The starting design is a nanobody that sits against a VRR-NUC domain containing protein from an uncultured Caudovirales phage, using all three CDR loops and part of its framework.

Target sequence: MVPVPTSYQAKSDYLQNNLLILRMRESQIQSQIIHWLEKEGWLVVKIIQTNKNGWPDLQIHKLGVTIFIEVKSENGIVSELQRYRHKQLTEAGFFVFITKSLKELQHEFITISEKLRQQRLVGNLN

Starting nanobody: EVQLVESGGGVVQPGGSLRLSCAASGSFFDVLYTAWYRQAPGKQRELVALINTAGRTISADSVKGRFTISRVNAKDTVYLQMNSLRPEDTALYYCYMQAYGSSGYRHYWGQGTLVTVSS

Modelled complex:
């Protein structure tokens, strides 16, 4: 319910503000996802900077399983560079999930085994 | 557009085996992964197994050792071999694929194939 601006300068400011709000929402969604994944026992790595543009936002690890997660807001667009990276990661044998919300991720996410059995397995490798 | 067609469901006795197939057709590119889900009456849908085009697989702990997801060569067909079936495996089994299409990435679902394990 943000009013539509009526002047050229107000339209420019309006567009810039909406772009900022979109990026804040992705950060909020990402934070919710990180918290939930850590609660579920994953080691979560948030990717800040790499030598590869278009890299997914998160890498997560549990019991020898690594998954990449691209987080987008509802209005977020997966760029062509991100698409190319997802293809490269898939060809390298990794899973890539794209999600727009914690709820979407929870609905489609893999449940990796009971905590006690997986922790017992890890202990045996020592 | 994109269609996922499951087959291979049916009625089987405990300890039996079934092989489900999921054939993908239509205009899609750069498959991220293909998966099997199942939904038993009164329960939420759950992931059973997933596979990517590099052949990497992950299976749910409840089916590990009994179910094997696979793909054949470079085909757009994915299988679920279900061995040592139990009554609790009774469910509607759905094929799912996340892939890129002409308008970005998409989630594709099949209609489901029913597996009933009963004496």
């Amino acid at each position: 319910m943000v009013p539509v601006p009526t002047s050229y300068q107000a339209k420019s400011d309006y567009l810039q503000n909406n772009l900022l709000i979109l990026r804040m929402r992705e950060s909020q969604i990402q934070s919710q996802i990180i918290h939930w994944l850590e609660k579920e026992g994953w080691l979560v790595v948030k990717i800040i900077q790499t030598n590869k543009n278009g890299w997914p936002d998160l890498q997560i690890h549990k019991l020898g399983v690594t998954i990449f997660i691209e987080v987008k807001s509802e209005n977020g667009i997966v760029s062509e560079l991100q698409r190319y990276r997802h293809k490269q990661l898939t060809e390298a044998g990794f899973f890539v999930f794209i999600t727009k919300s914690l709820k979407e991720l929870q609905h489609e996410f893999i449940t990796i085994s009971e905590k006690l059995r997986q922790q017992r397995l890890v202990g045996n490798l020592n | 557009e994109v269609q996922l067609v499951e087959s291979g469901g049916g009625v089987v006795q405990p300890g039996g085996s079934l092989r489900l197939s999921c054939a993908a057709s239509g205009s899609f590119f750069d498959v991220l992964y293909t998966a099997w889900y199942r939904q038993a009456p009164g329960k939420q849908r759950e992931l059973v197994a997933l596979i990517n085009t590099a052949g990497r697989t992950i299976s749910a702990d409840s089916v590990k050792g009994r179910f094997t997801i696979s793909r054949v060569n470079a085909k757009d067909t994915v299988y679920l071999q279900m061995n040592s079936l139990r009554p609790e495996d009774t469910a509607l089994y759905y094929c799912y694929m996340q892939a890129y299409g002409s308008s970005g990435y998409r989630h594709y679902w099949g209609q489901g194939t029913l597996v009933t394990v009963s004496s």

Residues are numbered sequentially along each chain, not by an antibody scheme. Binder Tyr33, Leu50, Asn52, Arg56 and Ile58 gather around target Phe95, while binder Leu32 and Tyr105 rest on target Ile98. Binder Asp30 forms salt bridges with Arg83 and Lys87 on a target helix, which binder Tyr100 also touches. All structures here are computer models, and every effect on binding is predicted from them rather than measured.

The first design changes aspartate 30 to methionine in CDR1 and glycine 101 to serine in CDR3, and it comes out behind in the prediction. Met30 lies against target His86 and Lys87 but cannot form the aspartate's salt bridges, while Ser101 only grazes target Arg83. Lost charge pairing is a plausible cause, although the two replacements cannot be judged separately. The starting design remains the incumbent, the best so far and the basis for the next design.

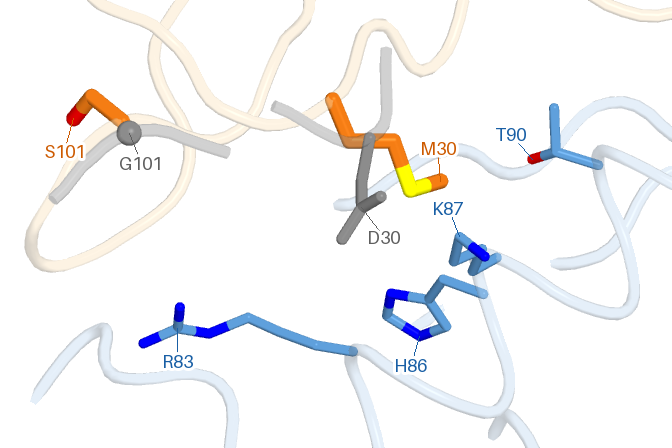
Aspartate 30 to methionine and glycine 101 to serine, with old side chains in gray, new ones in orange, and target Arg83, His86, Lys87 and Thr90 in blue. In every panel, a dashed line is a polar contact in that particular model; only those that persist from model to model count as bonds in the text.

Changing leucine 32 to glycine in CDR1 and arginine 56 to glutamine in CDR2 is predicted to impair binding severely. The old side chains cover target Ile98 and Phe95, respectively, and the variant cannot be placed reliably on the target. Both replacements remove packing surface, and either could be responsible.

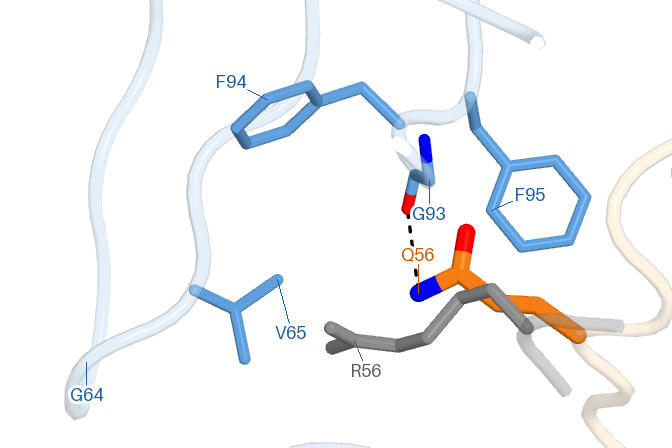
Arginine 56 to glutamine, with target Val65, Gly93, Phe94 and Phe95.

The next design combines tyrosine 33 to tryptophan, isoleucine 58 to leucine and tyrosine 105 to serine, one in each CDR, and comes out ahead in the prediction. The larger ring of Trp33 keeps target Phe95 and Phe97 and also reaches Glu108. Leu58 stays on target Phe95 while trading Ile110 for Val65. Ser105 still touches target Ile98 and adds a hydrogen bond to its backbone. Any of these could supply the gain, and all three pass into the new incumbent.

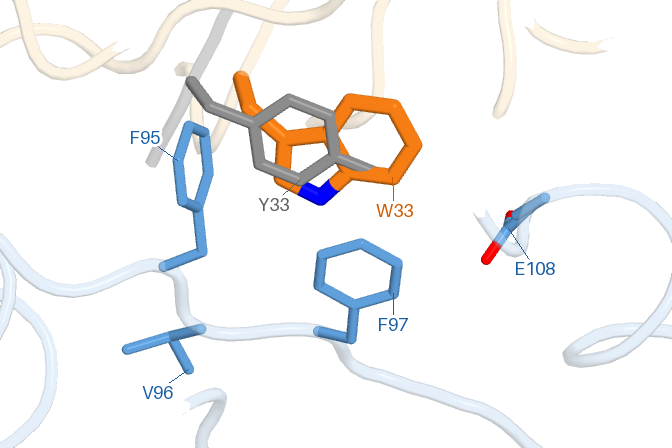
Tyrosine 33 to tryptophan, with target Phe95, Val96, Phe97 and Glu108.

Glycine 101 to valine is predicted to impair binding. The glycine brushes target Arg83, whereas valine finds no stable partner. Nearby, binder Ser103 leaves target Asn75, and binder Gly104 loses a backbone hydrogen bond with target Gly76. A branched side chain may restrict a CDR3 shape that glycine allows.

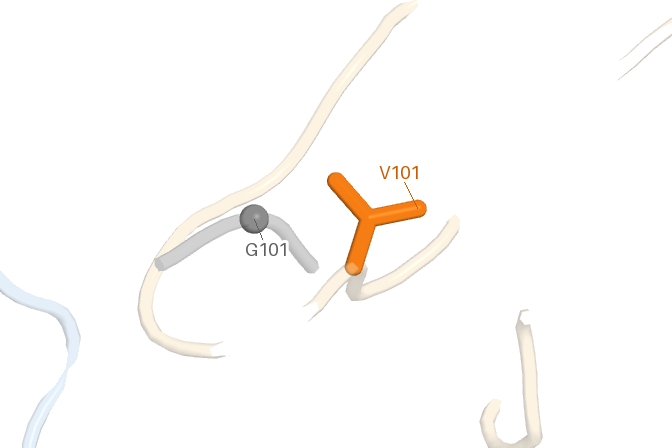
Glycine 101 to valine, with no target residue near enough to be drawn.

With tyrosine 100 to serine, the design comes out behind in the prediction. This CDR3 tyrosine spans target Val78, Arg83, His86 and Ile98 and hydrogen-bonds to His86. Serine retains only the Arg83 contact, suggesting that a hydroxyl is of little use here without the ring's reach and surface.

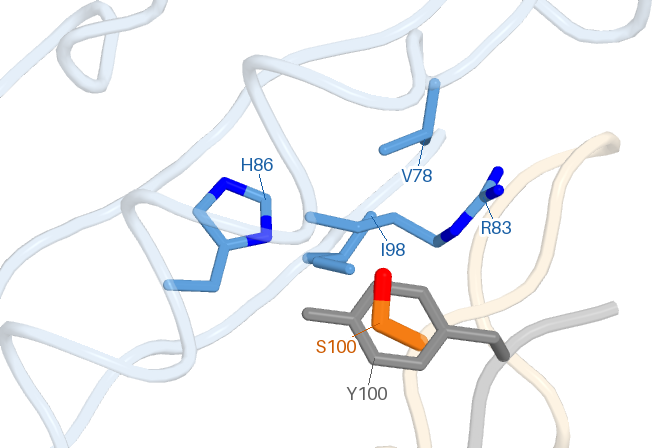
Tyrosine 100 to serine, with target Val78, Arg83, His86 and Ile98.

Also in CDR3, glutamine 98 to arginine is predicted to improve binding. Both residues hydrogen-bond to the backbone of target Ile98, but the glutamine's bond to target Glu108 disappears. A positive charge near that glutamate may help, although this model shows no salt bridge and the contacts do not clearly explain the gain. Arg98 joins the incumbent.

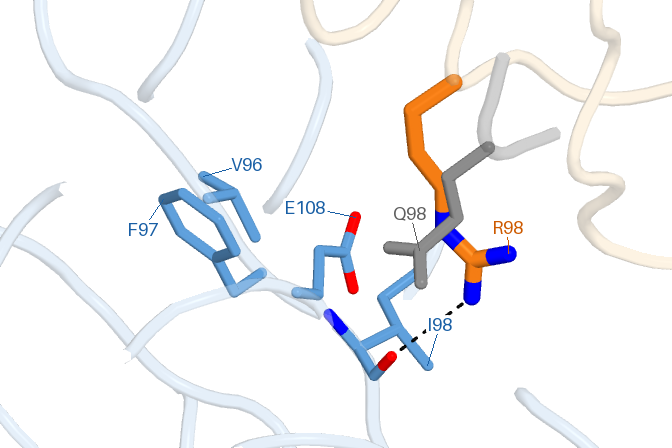
Glutamine 98 to arginine, with target Val96, Phe97, Ile98 and Glu108.

Leucine 50 to glutamate, in CDR2, comes out far behind in the prediction. Leucine lies against target Phe95, and with glutamate no dependable arrangement of the complex emerges. The likely difficulty is that a carboxylate must give up water to sit against a nonpolar ring and gets little in return.

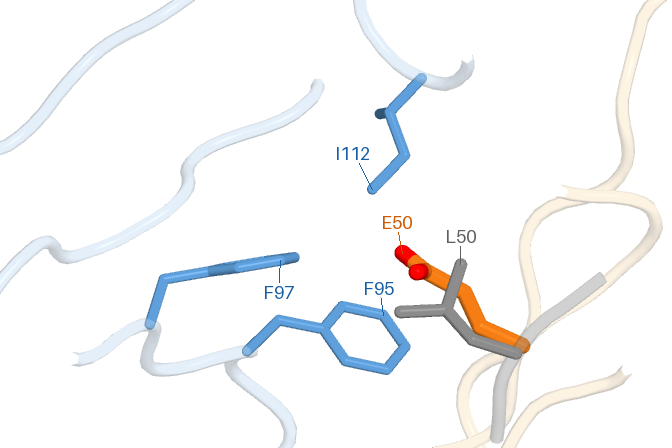
Leucine 50 to glutamate, with the variant laid onto the earlier design's pose beside target Phe95, Phe97 and Ile112.

Glycine 101 to valine returns, now alongside Arg98, and is again predicted to impair binding. Old and new residues alike only skim target Arg83, and binder Arg98 even gains a salt bridge with target Glu108. The contacts do not account for the loss, but a need for glycine's backbone freedom would fit both valine designs and the earlier serine.

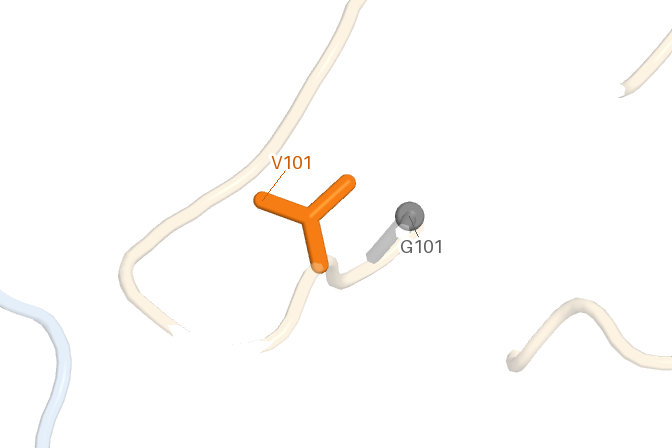
Glycine 101 to valine, with the old binder laid onto the new pose and no target residue near enough to be drawn.

When the replacement is aspartate 30 to glutamate, the design comes out behind in the prediction. Either acid forms a salt bridge with target Arg83, so that contact offers no explanation. Charge alone seems insufficient, and the shorter side chain may fit the spacing better.

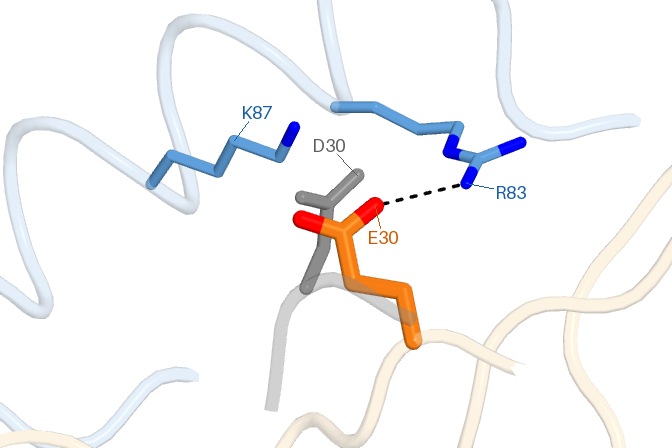
Aspartate 30 to glutamate, with target Arg83 and Lys87.

Alanine 54 to glycine, in CDR2, leaves predicted binding about the same. Alanine rests against target Glu91, whereas glycine makes only glancing contact with it and Thr90. The nanobody shifts, gaining hydrogen bonds to target Glu108 and Thr90 but losing one to the Val96 backbone, as well as the Arg83 salt bridge. These changes may cancel, and the incumbent keeps its alanine.

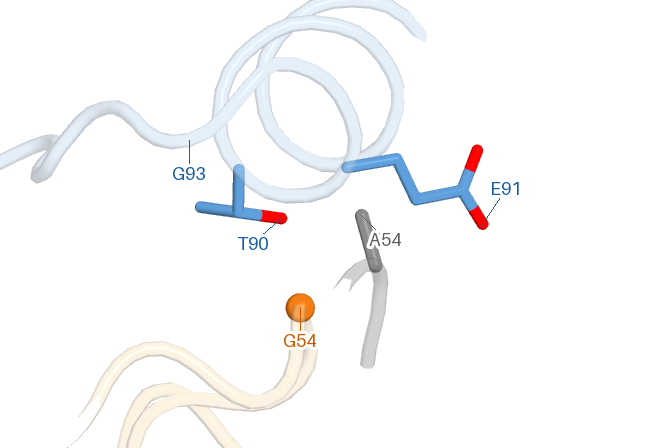
Alanine 54 to glycine, with target Thr90, Glu91 and Gly93.

A design with tyrosine 100 to threonine is predicted to impair binding. Like serine, threonine touches target Arg83 but gives up Val78 and the hydrogen bond to His86. Both small alcohols appear too short to bridge this part of the target.

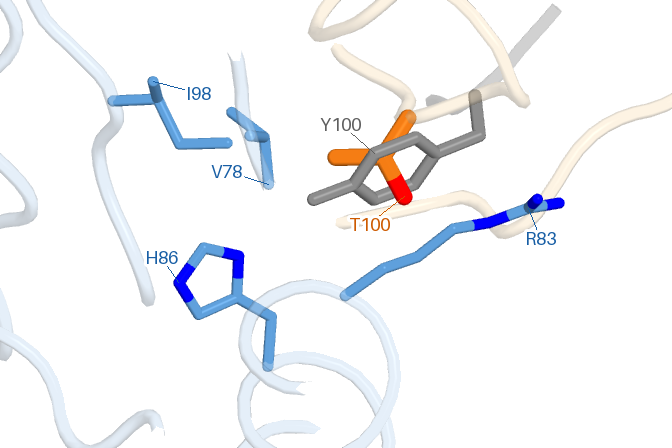
Tyrosine 100 to threonine, with target Val78, Arg83, His86 and Ile98.

Pairing aspartate 30 to glutamate with leucine 50 to tyrosine puts the design far behind in the prediction. No trustworthy complex is modelled, so the fate of the old contacts with target Arg83 and Phe95 is unknown. Glu30 alone costs less, which suggests that the bulky tyrosine adds to the damage, perhaps by crowding the phenylalanine.

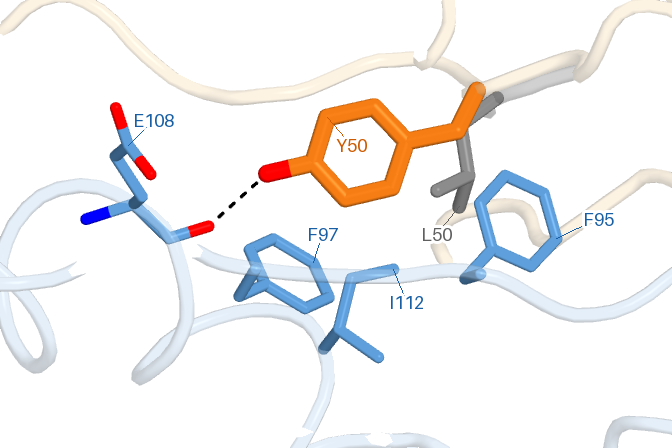
Leucine 50 to tyrosine, with target Phe95, Phe97, Glu108 and Ile112.

Together, leucine 32 to histidine and tyrosine 100 to glutamine are predicted to impair binding greatly. In the incumbent, Leu32 meets target His86 and Ile98, while Tyr100 meets target Val78, Arg83 and His86. The variant has no reliable placement. More polar side chains may weaken this shared patch, though the share of each replacement is unknown.

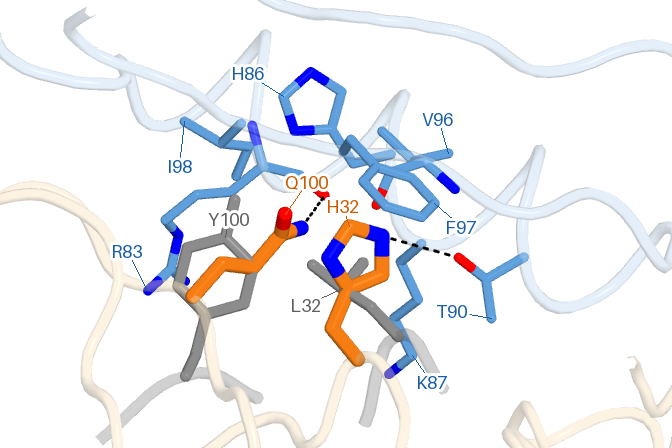
Tyrosine 100 to glutamine and leucine 32 to histidine, with target residues including Arg83, His86, Val96 and Ile98.

A design carrying phenylalanine 28 to serine in CDR1 and histidine 107 to lysine in CDR3 comes out ahead in the prediction. Neither residue at binder position 28 makes lasting contact with the target. Binder His107 hydrogen-bonds to Glu104 on a target helix, whereas lysine lies along that glutamate and forms a salt bridge. The charge pair is an attractive explanation, but it is not tested alone. Both replacements enter the incumbent.

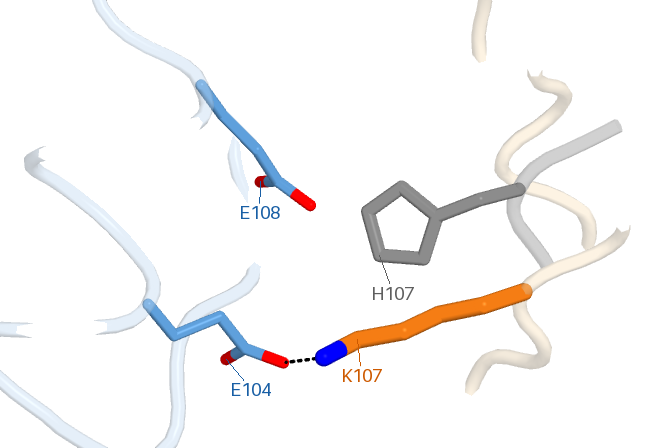
Histidine 107 to lysine, with target Glu104 and Glu108.

Asparagine 52 to glutamine and glycine 55 to serine in CDR2, with glycine 104 to valine in CDR3, are predicted to impair binding sharply. Gln52 preserves the contacts with target Thr90, Phe95 and the Phe94 backbone, and position 55 still has no regular partner. Position 104 moves its light touch from target Val78 to Gly76 and Ile77. The whole nanobody shifts, losing hydrogen bonds to the backbones of target Val96 and His107. Replacing the glycines may reshape the loops, but no single cause is isolated, and the incumbent stands.

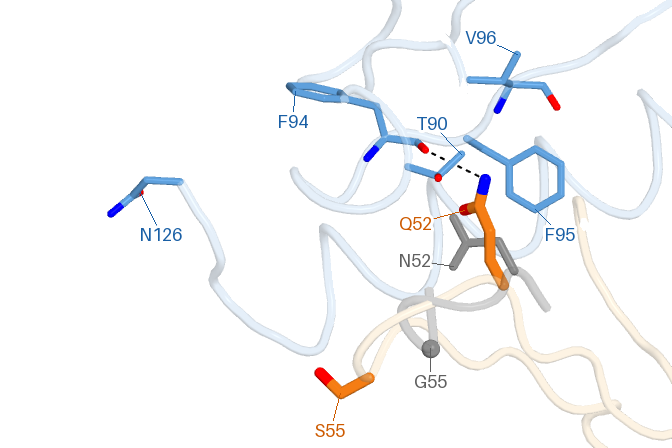
Asparagine 52 to glutamine and glycine 55 to serine, with target Thr90, Phe94, Phe95 and Val96.

The best design overall therefore carries Ser28, Trp33, Leu58, Arg98, Ser105 and Lys107. It comes out far ahead of the starting design in the prediction, and its interface is modelled with confidence.

Final nanobody: EVQLVESGGGVVQPGGSLRLSCAASGSSFDVLWTAWYRQAPGKQRELVALINTAGRTLSADSVKGRFTISRVNAKDTVYLQMNSLRPEDTALYYCYMRAYGSSGSRKYWGQGTLVTVSS

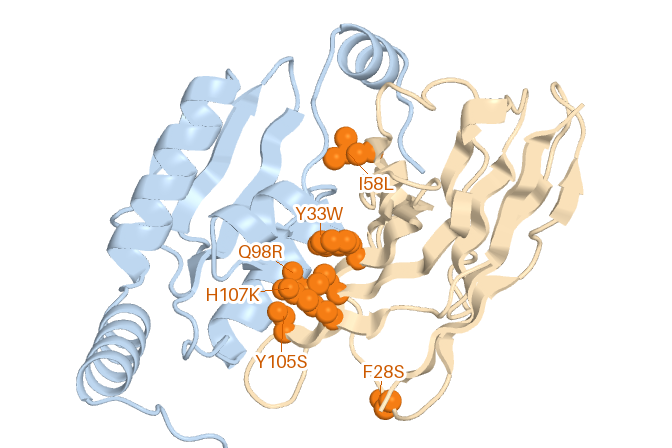
The whole final complex, with the target in pale blue, the binder in pale orange and side chains that differ from the start as orange spheres.

The predictions favor a binder that covers the target's nonpolar stretch from Phe95 to Ile98 with fitting side chains, here leucines at 32, 50 and 58 and tryptophan at 33. Binder Trp33, Asn52, Arg56 and Arg98 add hydrogen bonds to the target backbone in and beside that stretch, and a large tyrosine at 100 reaches across to target Val78 and His86. Around this core, the favored design pairs opposite charges: binder Asp30 with target Arg83, binder Lys107 with target Glu104 and, in the final model, binder Arg98 with target Glu108. Of the retained replacements, only Arg98 shows its predicted benefit in isolation.

The predictions argue against an acid at binder position 50 and probably a bulky ring there too, against small side chains at 100, and against lengthening Asp30 or putting valine in place of Gly101. Less directly, the combined replacements favor keeping binder Leu32, Asn52, Arg56 and the loop glycines at 55 and 104.